One residue stands out in this binding site: an aspartate, the only acid in a patch otherwise made up mostly of hydrophobic, proline and uncharged polar residues. The patch belongs to a DUF4183 domain-containing protein from Bacillaceae, and the binder is a minibinder of 73 residues.

Target sequence: MNNNFCYCPPVPPTPPPPSNVLKAETSQYTAISDGVKTVYTNQDKVPEYSTSDILNPNDVSYINLFINGILQPATIYNVQPGSLQLLVDQSDIPRNGVPIILQFIKILSN
Starting binder sequence: GRLYEIFKNANSTQLFYLFMQSGDPELREKIKEFAKRVLGKKLLDITQKDIEEHADEFKEEMDEFLEEVRERF

The aspartate is D92 of the target. Around it lie a loop running from N68 to P73, with I70 and L71 exposed, and a second stretch with I93, P94 and R95. In the starting model, the binder meets the first loop with M20 and Q21 from helix 2, and R28 from helix 3 reaches P73 and I76. K32, also on helix 3, forms a salt bridge with D92. A binder loop supplies K42, L44, D45 and I46, and Q48 follows at the start of helix 4.

The structures and the effects of every mutation are computed by scoring modelled interfaces; nothing here has been measured in an experiment. Each candidate is compared with the current lead, the best design so far. If a candidate is better, all its mutations are carried forward; if not, they are dropped.

Candidate 1: Y17K and R28A

Two mutations come together. Y17, on helix 2, makes only slight contact with the target's I70. R28, on helix 3, lies against P73 and I76. Y17K replaces an aromatic ring with a charged chain, and R28A cuts a long side chain down to a methyl group.

The pair is predicted to impair binding, so the starting design remains the current lead. Neither new residue is placed reliably in the model, so its contacts cannot be read. A likely reason is that alanine is too small to cover P73 and I76 as arginine does, but the two mutations are not separated here.

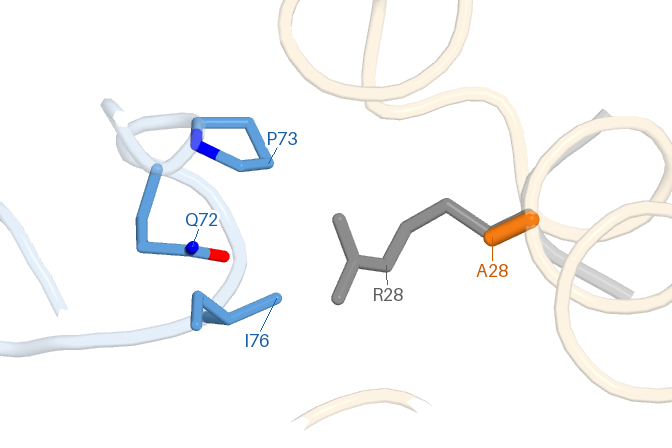
R28A near target residues Q72, P73 and I76, with the variant laid onto the earlier design's pose; the old side chain is gray, the new one orange and the target's residues blue. Throughout, dashed lines are the polar contacts of just the one model drawn; the text follows the consensus of the predictions, so the two can differ.

Candidate 2: D45V

D45 sits in the binder's loop and is busy. Its backbone hydrogen-bonds to the target's N68 and R95, its side chain hydrogen-bonds to the backbone of R95, and it also rests against R95. D45V puts a small hydrophobic side chain in place of the acid.

By the score, this candidate is inferior to the current lead, and D45 stays. The model gives no trustworthy position for V45. The likely cost is chemical: valine has neither the negative charge that suits a site beside R95 nor a side chain able to hydrogen-bond.

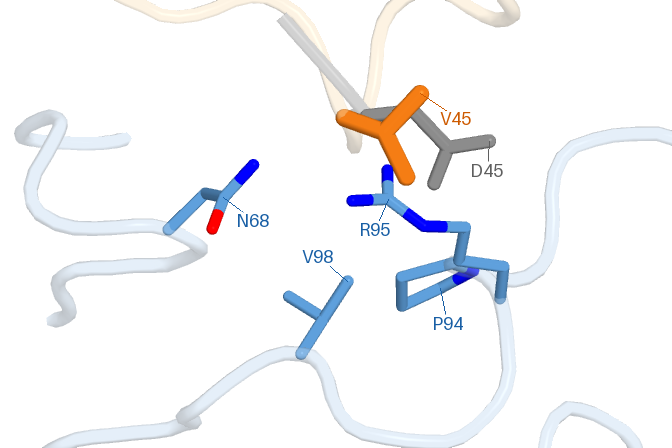
D45V near target residues N68, P94, R95 and V98, with the variant laid onto the earlier design's pose.

Candidate 3: I46L

I46 is the next residue along the loop, and its backbone hydrogen-bonds to the target's N68. I46L exchanges one hydrophobic side chain for another of the same size but a different shape.

The candidate is predicted to bind about as tightly as the current lead, which is kept. L46 retains the backbone hydrogen bond to N68. That fits the result, since the listed contact does not depend on the side chain.

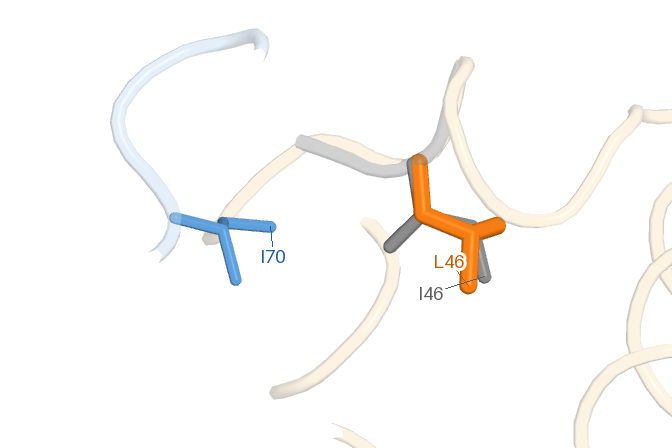
I46L near target residue I70.

Candidate 4: K32P

K32, on helix 3, holds the salt bridge to D92, the lone acid of the site. K32P replaces a long, positively charged side chain with a compact, uncharged one, and does so within a helix, where proline is usually poorly tolerated.

The mutation is predicted to impair binding, and the current lead is unchanged. P32 has no dependable position in the model. Whatever it does to the helix, proline cannot form a salt bridge with D92, and that is probably part of the loss.

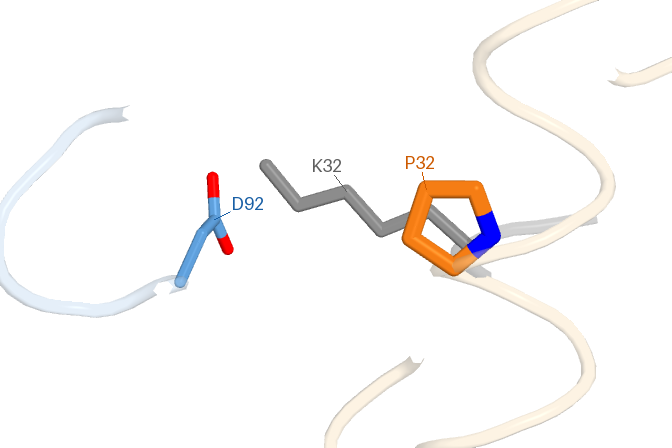
K32P near target residue D92, with the variant laid onto the earlier design's pose.

Candidate 5: R28W

Position 28 returns, this time alone. R28 still lies against P73 and I76 of the target. R28W replaces its charged chain with a large aromatic one.

This candidate is predicted to bind more tightly than the current lead and takes its place. W28 covers the same two residues, P73 and I76, while the binder's Q21 gains a side-chain hydrogen bond to the backbone of L71. The broad, nonpolar surface of tryptophan probably suits a proline and an isoleucine better than arginine's charge does.

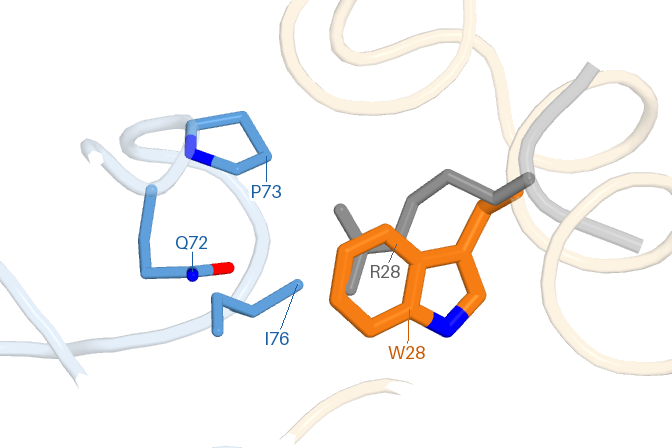
R28W near target residues Q72, P73 and I76.

Candidate 6: M20I

With W28 now in place, the next mutation falls on helix 2. M20 rests on the target's I70. M20I keeps the side chain hydrophobic but makes it shorter and branched.

By the score, the new candidate is superior, and I20 joins W28 in the current lead. I20 touches the same target residue, I70, as M20 did. The contact list therefore does not explain the gain; a better fit of the branched side chain is possible but not shown.

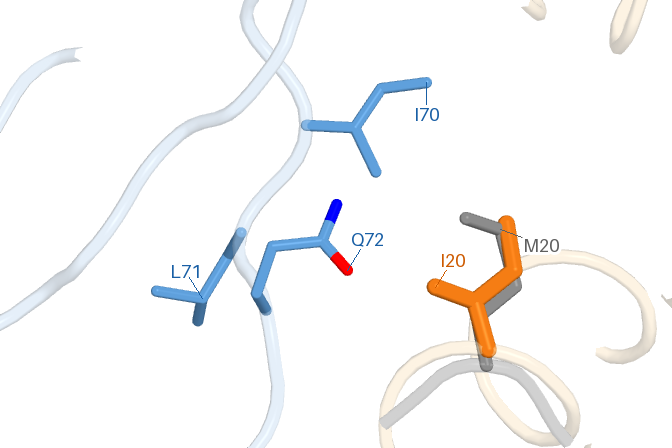
M20I near target residues I70, L71 and Q72.

Candidate 7: K32N, L44M and D45Q

Three contact residues change at once. K32 forms the salt bridge with D92. L44, in the loop, lies against the target's I67 and P94. D45 hydrogen-bonds to N68 through its backbone and to the backbone of R95 through its side chain, and also rests on R95. The replacements are an uncharged polar residue, a more flexible hydrophobic one, and an uncharged relative of the acid.

The triple mutant is predicted to bind much more weakly, and none of its mutations is kept. The model places none of the three new side chains with confidence. Two charges disappear, one of them opposite D92, which may account for much of the drop, though the share of each mutation cannot be told.

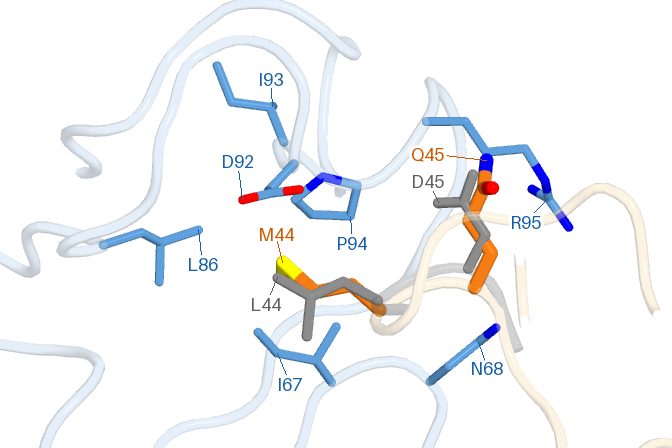
L44M and D45Q near target residues I67, N68, L86, D92, I93, P94 and R95, with the variant laid onto the earlier design's pose.

Candidate 8: L18E

L18 is on helix 2, close in sequence to the contact residues I20 and Q21, but has no steady contact with the target itself. L18E replaces a hydrophobic side chain with a negatively charged one.

The candidate is predicted to improve binding by a large margin, and E18 enters the current lead. Yet E18 has no steady target contact either, and the hydrogen bond from Q21 to the backbone of L71 is no longer seen. The contacts leave this gain unexplained.

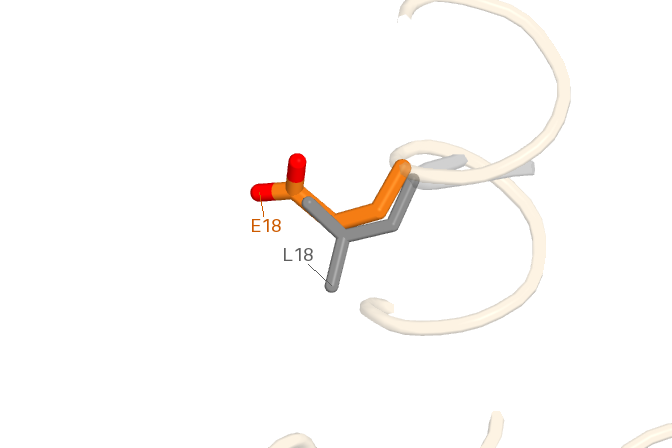
L18E, with no target residue close enough to be drawn.

Candidate 9: Q21L

Q21, on helix 2, lies against the target's L71. Q21L removes its polar end and leaves a purely hydrophobic side chain of similar reach.

There is no real change in predicted binding, so Q21 stays. L21 spreads its contacts over L71, Q72 and P73, but the binder's I20 no longer rests on I70. The gain in one place may be offset by the loss in the other.

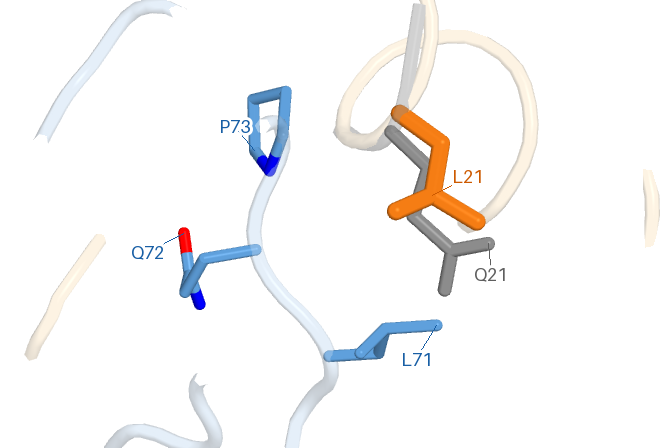
Q21L near target residues L71, Q72 and P73.

Candidate 10: L44N

L44 lies in the loop against I67 and P94, both nonpolar. L44N gives a side chain of similar size but polar character.

The mutation is predicted to impair binding severely, and L44 is retained. N44 has no reliable placement in the model. Polarity is the likely problem, as an amide gains little from facing an isoleucine and a proline.

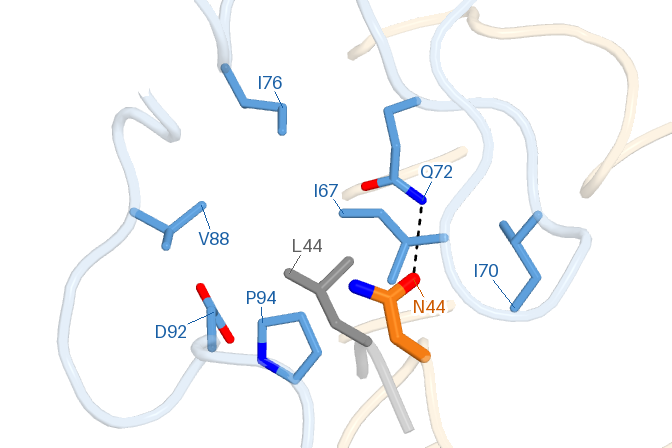
L44N near target residues I67, I70, Q72, I76, V88, D92 and P94.

Candidate 11: K32N and I46E

In the current lead, K32 both rests on D92 and forms the salt bridge with it. I46 keeps its backbone hydrogen bond to N68 and now also touches I70. K32N removes a positive charge, and I46E adds a negative one.

The score puts this pair far behind the current lead, and both mutations are dropped. Neither new side chain has a confident position. The lost positive charge opposite D92 probably hurts, and a charged residue near I70 may do so too, but the pair does not divide the blame.

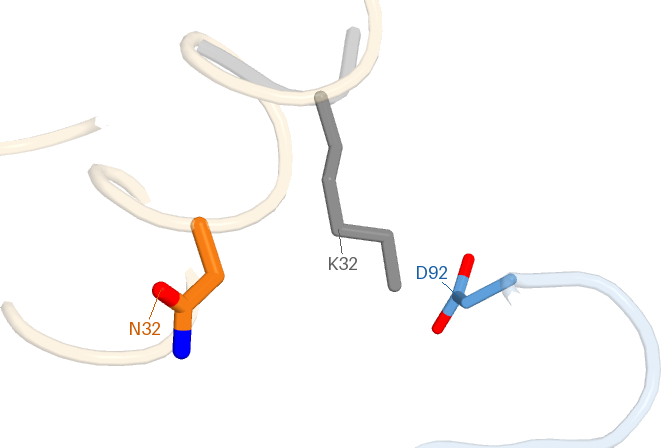
K32N near target residue D92, with the variant laid onto the earlier design's pose.

Candidate 12: H54Y

H54, on helix 4, has no steady contact with the target. H54Y introduces a larger aromatic side chain.

Predicted binding is essentially level with the current lead, and H54 stays. Y54 makes no steady target contact. Elsewhere, Q21 regains its hydrogen bond to the backbone of L71 while I46 loses its touch on I70. A position away from the target would be expected to have little influence.

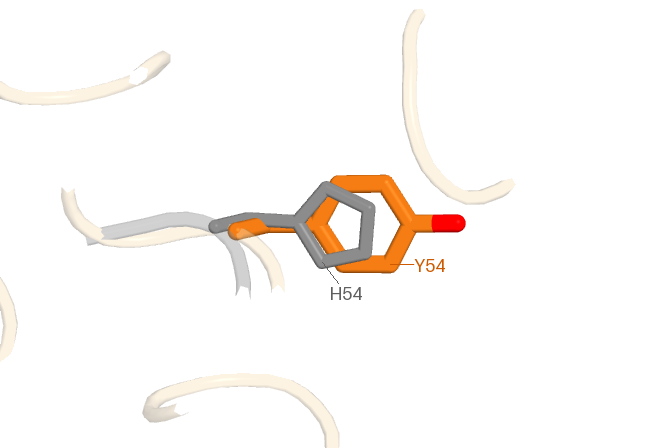
H54Y, with no target residue close enough to be drawn.

Candidate 13: L27I, I46L and F73L

I46L comes back, now with two companions. L27, on helix 3, and F73, at the end of the chain, have no steady target contact. I46 has its backbone hydrogen bond to N68 and its contact with I70. All three mutations swap one hydrophobic residue for another.

Together they are predicted to improve binding, and all three are carried into the current lead. L46 keeps the hydrogen bond to N68 but not the steady contact with I70, while I27 and L73 remain without target contacts. The contacts do not explain the gain, and it cannot be assigned to any one mutation.

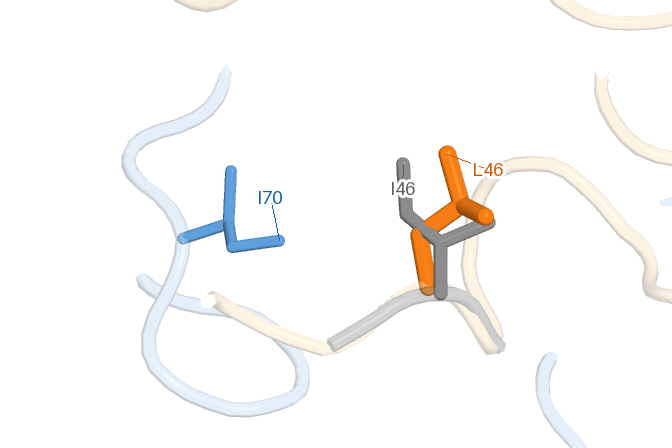
I46L near target residue I70.

Candidate 14: T13V, K36S and H54Y

H54Y also reappears, joined by T13V on helix 2 and K36S on helix 3. None of the three old residues has a steady contact with the target.

The candidate is predicted to bind about as tightly as the current lead, and nothing is carried forward. V13, S36 and Y54 make no steady target contacts, which is consistent with so little change.

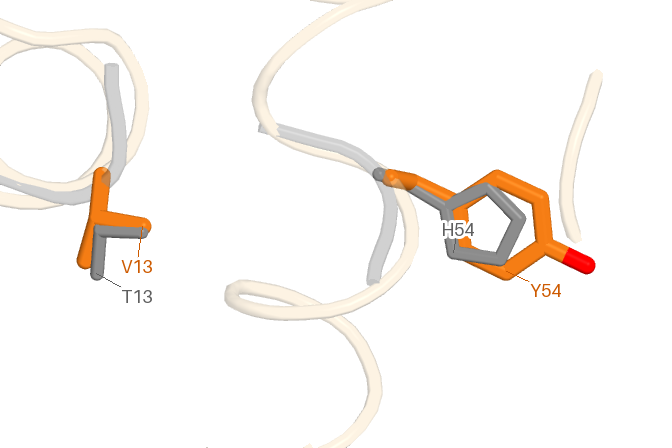
T13V and H54Y, with no target residue close enough to be drawn.

Candidate 15: D63E and V69N

Both positions are on helix 4, and neither D63 nor V69 has a steady target contact. D63E lengthens an acid while keeping its charge. V69N exchanges a hydrophobic side chain for a polar one.

By the score the pair is superior, so E63 and N69 enter the current lead. Neither touches the target steadily. The interface offers no explanation, and the two effects are not separated.

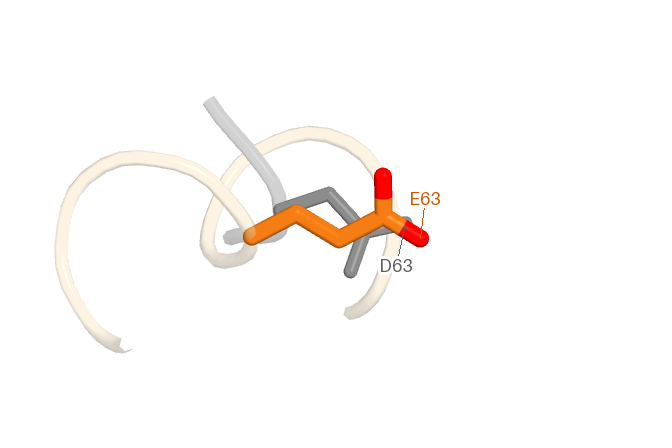
D63E, with no target residue close enough to be drawn.

Candidate 16: L44V

L44 still lies against I67 and P94. L44V stays hydrophobic but is shorter.

The candidate is predicted to bind far more weakly, and L44 is kept. V44 still meets P94 but no longer I67. Valine is probably too small to cover both residues.

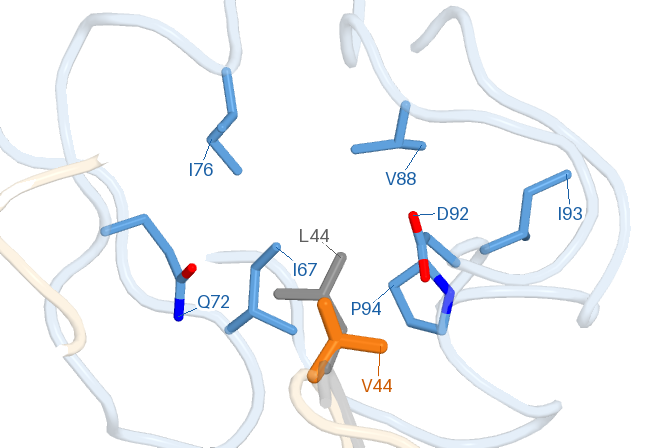
L44V near target residues I67, Q72, I76, V88, D92, I93 and P94.

Candidate 17: K42H

K42, in the loop, rests on D92 and uses its side chain to hydrogen-bond to the backbone of I93. K42H brings in a shorter, ring-shaped side chain that is less reliably charged.

This mutation is predicted to impair binding strongly, so K42 remains. H42 hydrogen-bonds to the backbone of S91 instead, and its contact with D92 is gone. The binder's D45 gains a salt bridge with R95, which evidently does not make up the difference in the score. Lysine's length and steady positive charge probably matter beside D92.

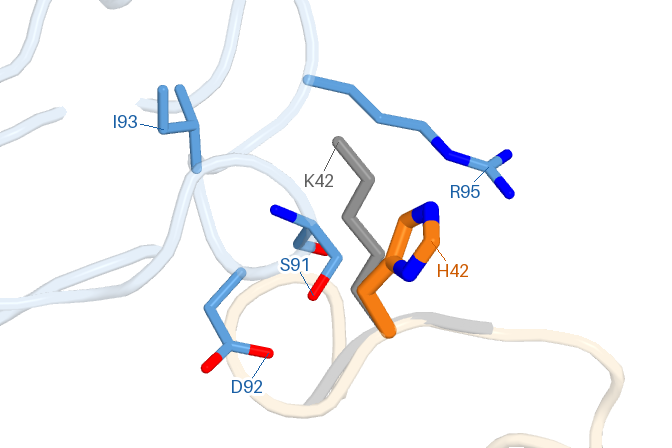
K42H near target residues S91, D92, I93 and R95.

Candidate 18: D45L

D45 again has its backbone hydrogen bond to N68, its side-chain hydrogen bond to the backbone of R95, and its contact with R95. D45L substitutes a larger hydrophobic residue for the acid.

Predicted binding becomes much weaker, and the current lead stands. L45 has no dependable position. As with valine at this site, the likely cause is the loss of a charged side chain that can hydrogen-bond.

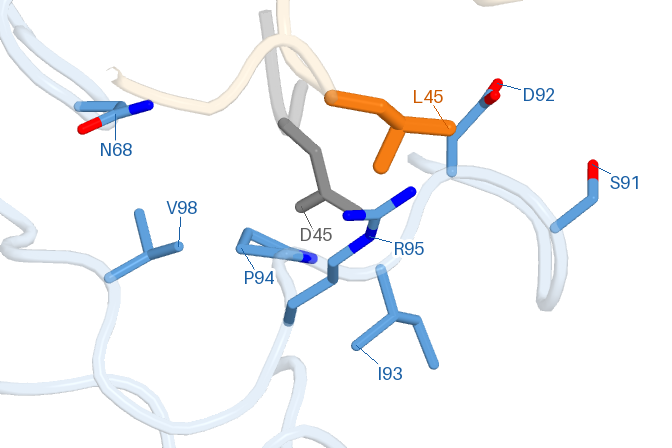
D45L near target residues N68, S91, D92, I93, P94, R95 and V98.

What this target wants from a binder

The overall best is the design reached with D63E and V69N. It differs from the start by L18E, M20I, L27I, R28W, I46L, D63E, V69N and F73L, and is predicted to bind far more tightly than the starting design.

Final binder sequence: GRLYEIFKNANSTQLFYEFIQSGDPEIWEKIKEFAKRVLGKKLLDLTQKDIEEHADEFKEEMEEFLEENRERL

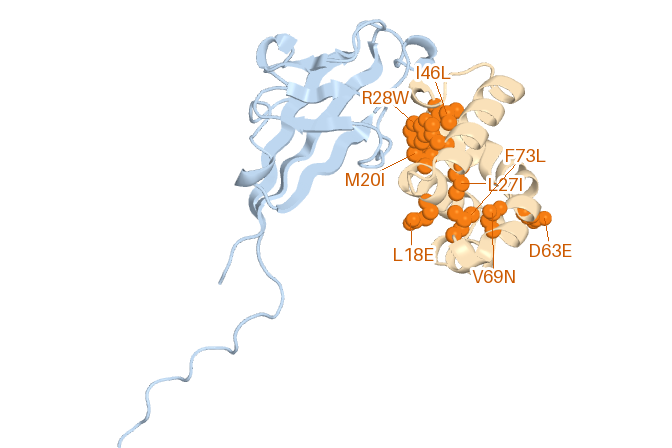
The whole final complex, with the target in pale blue, the binder in pale orange, and the side chains that differ from the start as orange spheres.

The predictions favor positive charge around D92. Lysine is best at both 32 and 42: K32P and K42H each weaken predicted binding alone, and K32N appears only in combinations that do badly.

Next to this, position 44 wants a hydrophobic side chain long enough to reach both I67 and P94. Leucine does this; valine is too short and asparagine too polar, while methionine was never tested alone. Position 45 wants an acid that can hydrogen-bond to the backbone of R95, so hydrophobic replacements are best avoided.

Over P73 and I76, a broad aromatic residue at position 28 is favored, with tryptophan ahead of arginine. Position 20 favors isoleucine over methionine against I70. Position 21 is more tolerant, as glutamine and leucine score alike. At position 46, isoleucine and leucine are equivalent when compared alone; glutamate was seen only in a poor pair and is a doubtful choice.

Residues away from the interface deserve attention too. L18E gives a large predicted gain without touching the target, and the groups containing L27I and F73L, or D63E and V69N, also help for reasons the contacts do not show. H54Y, by contrast, makes no clear difference. The safest course the predictions suggest is to keep the two lysines, L44 and D45, improve the hydrophobic cover over I70, P73 and I76, and then explore the positions beyond.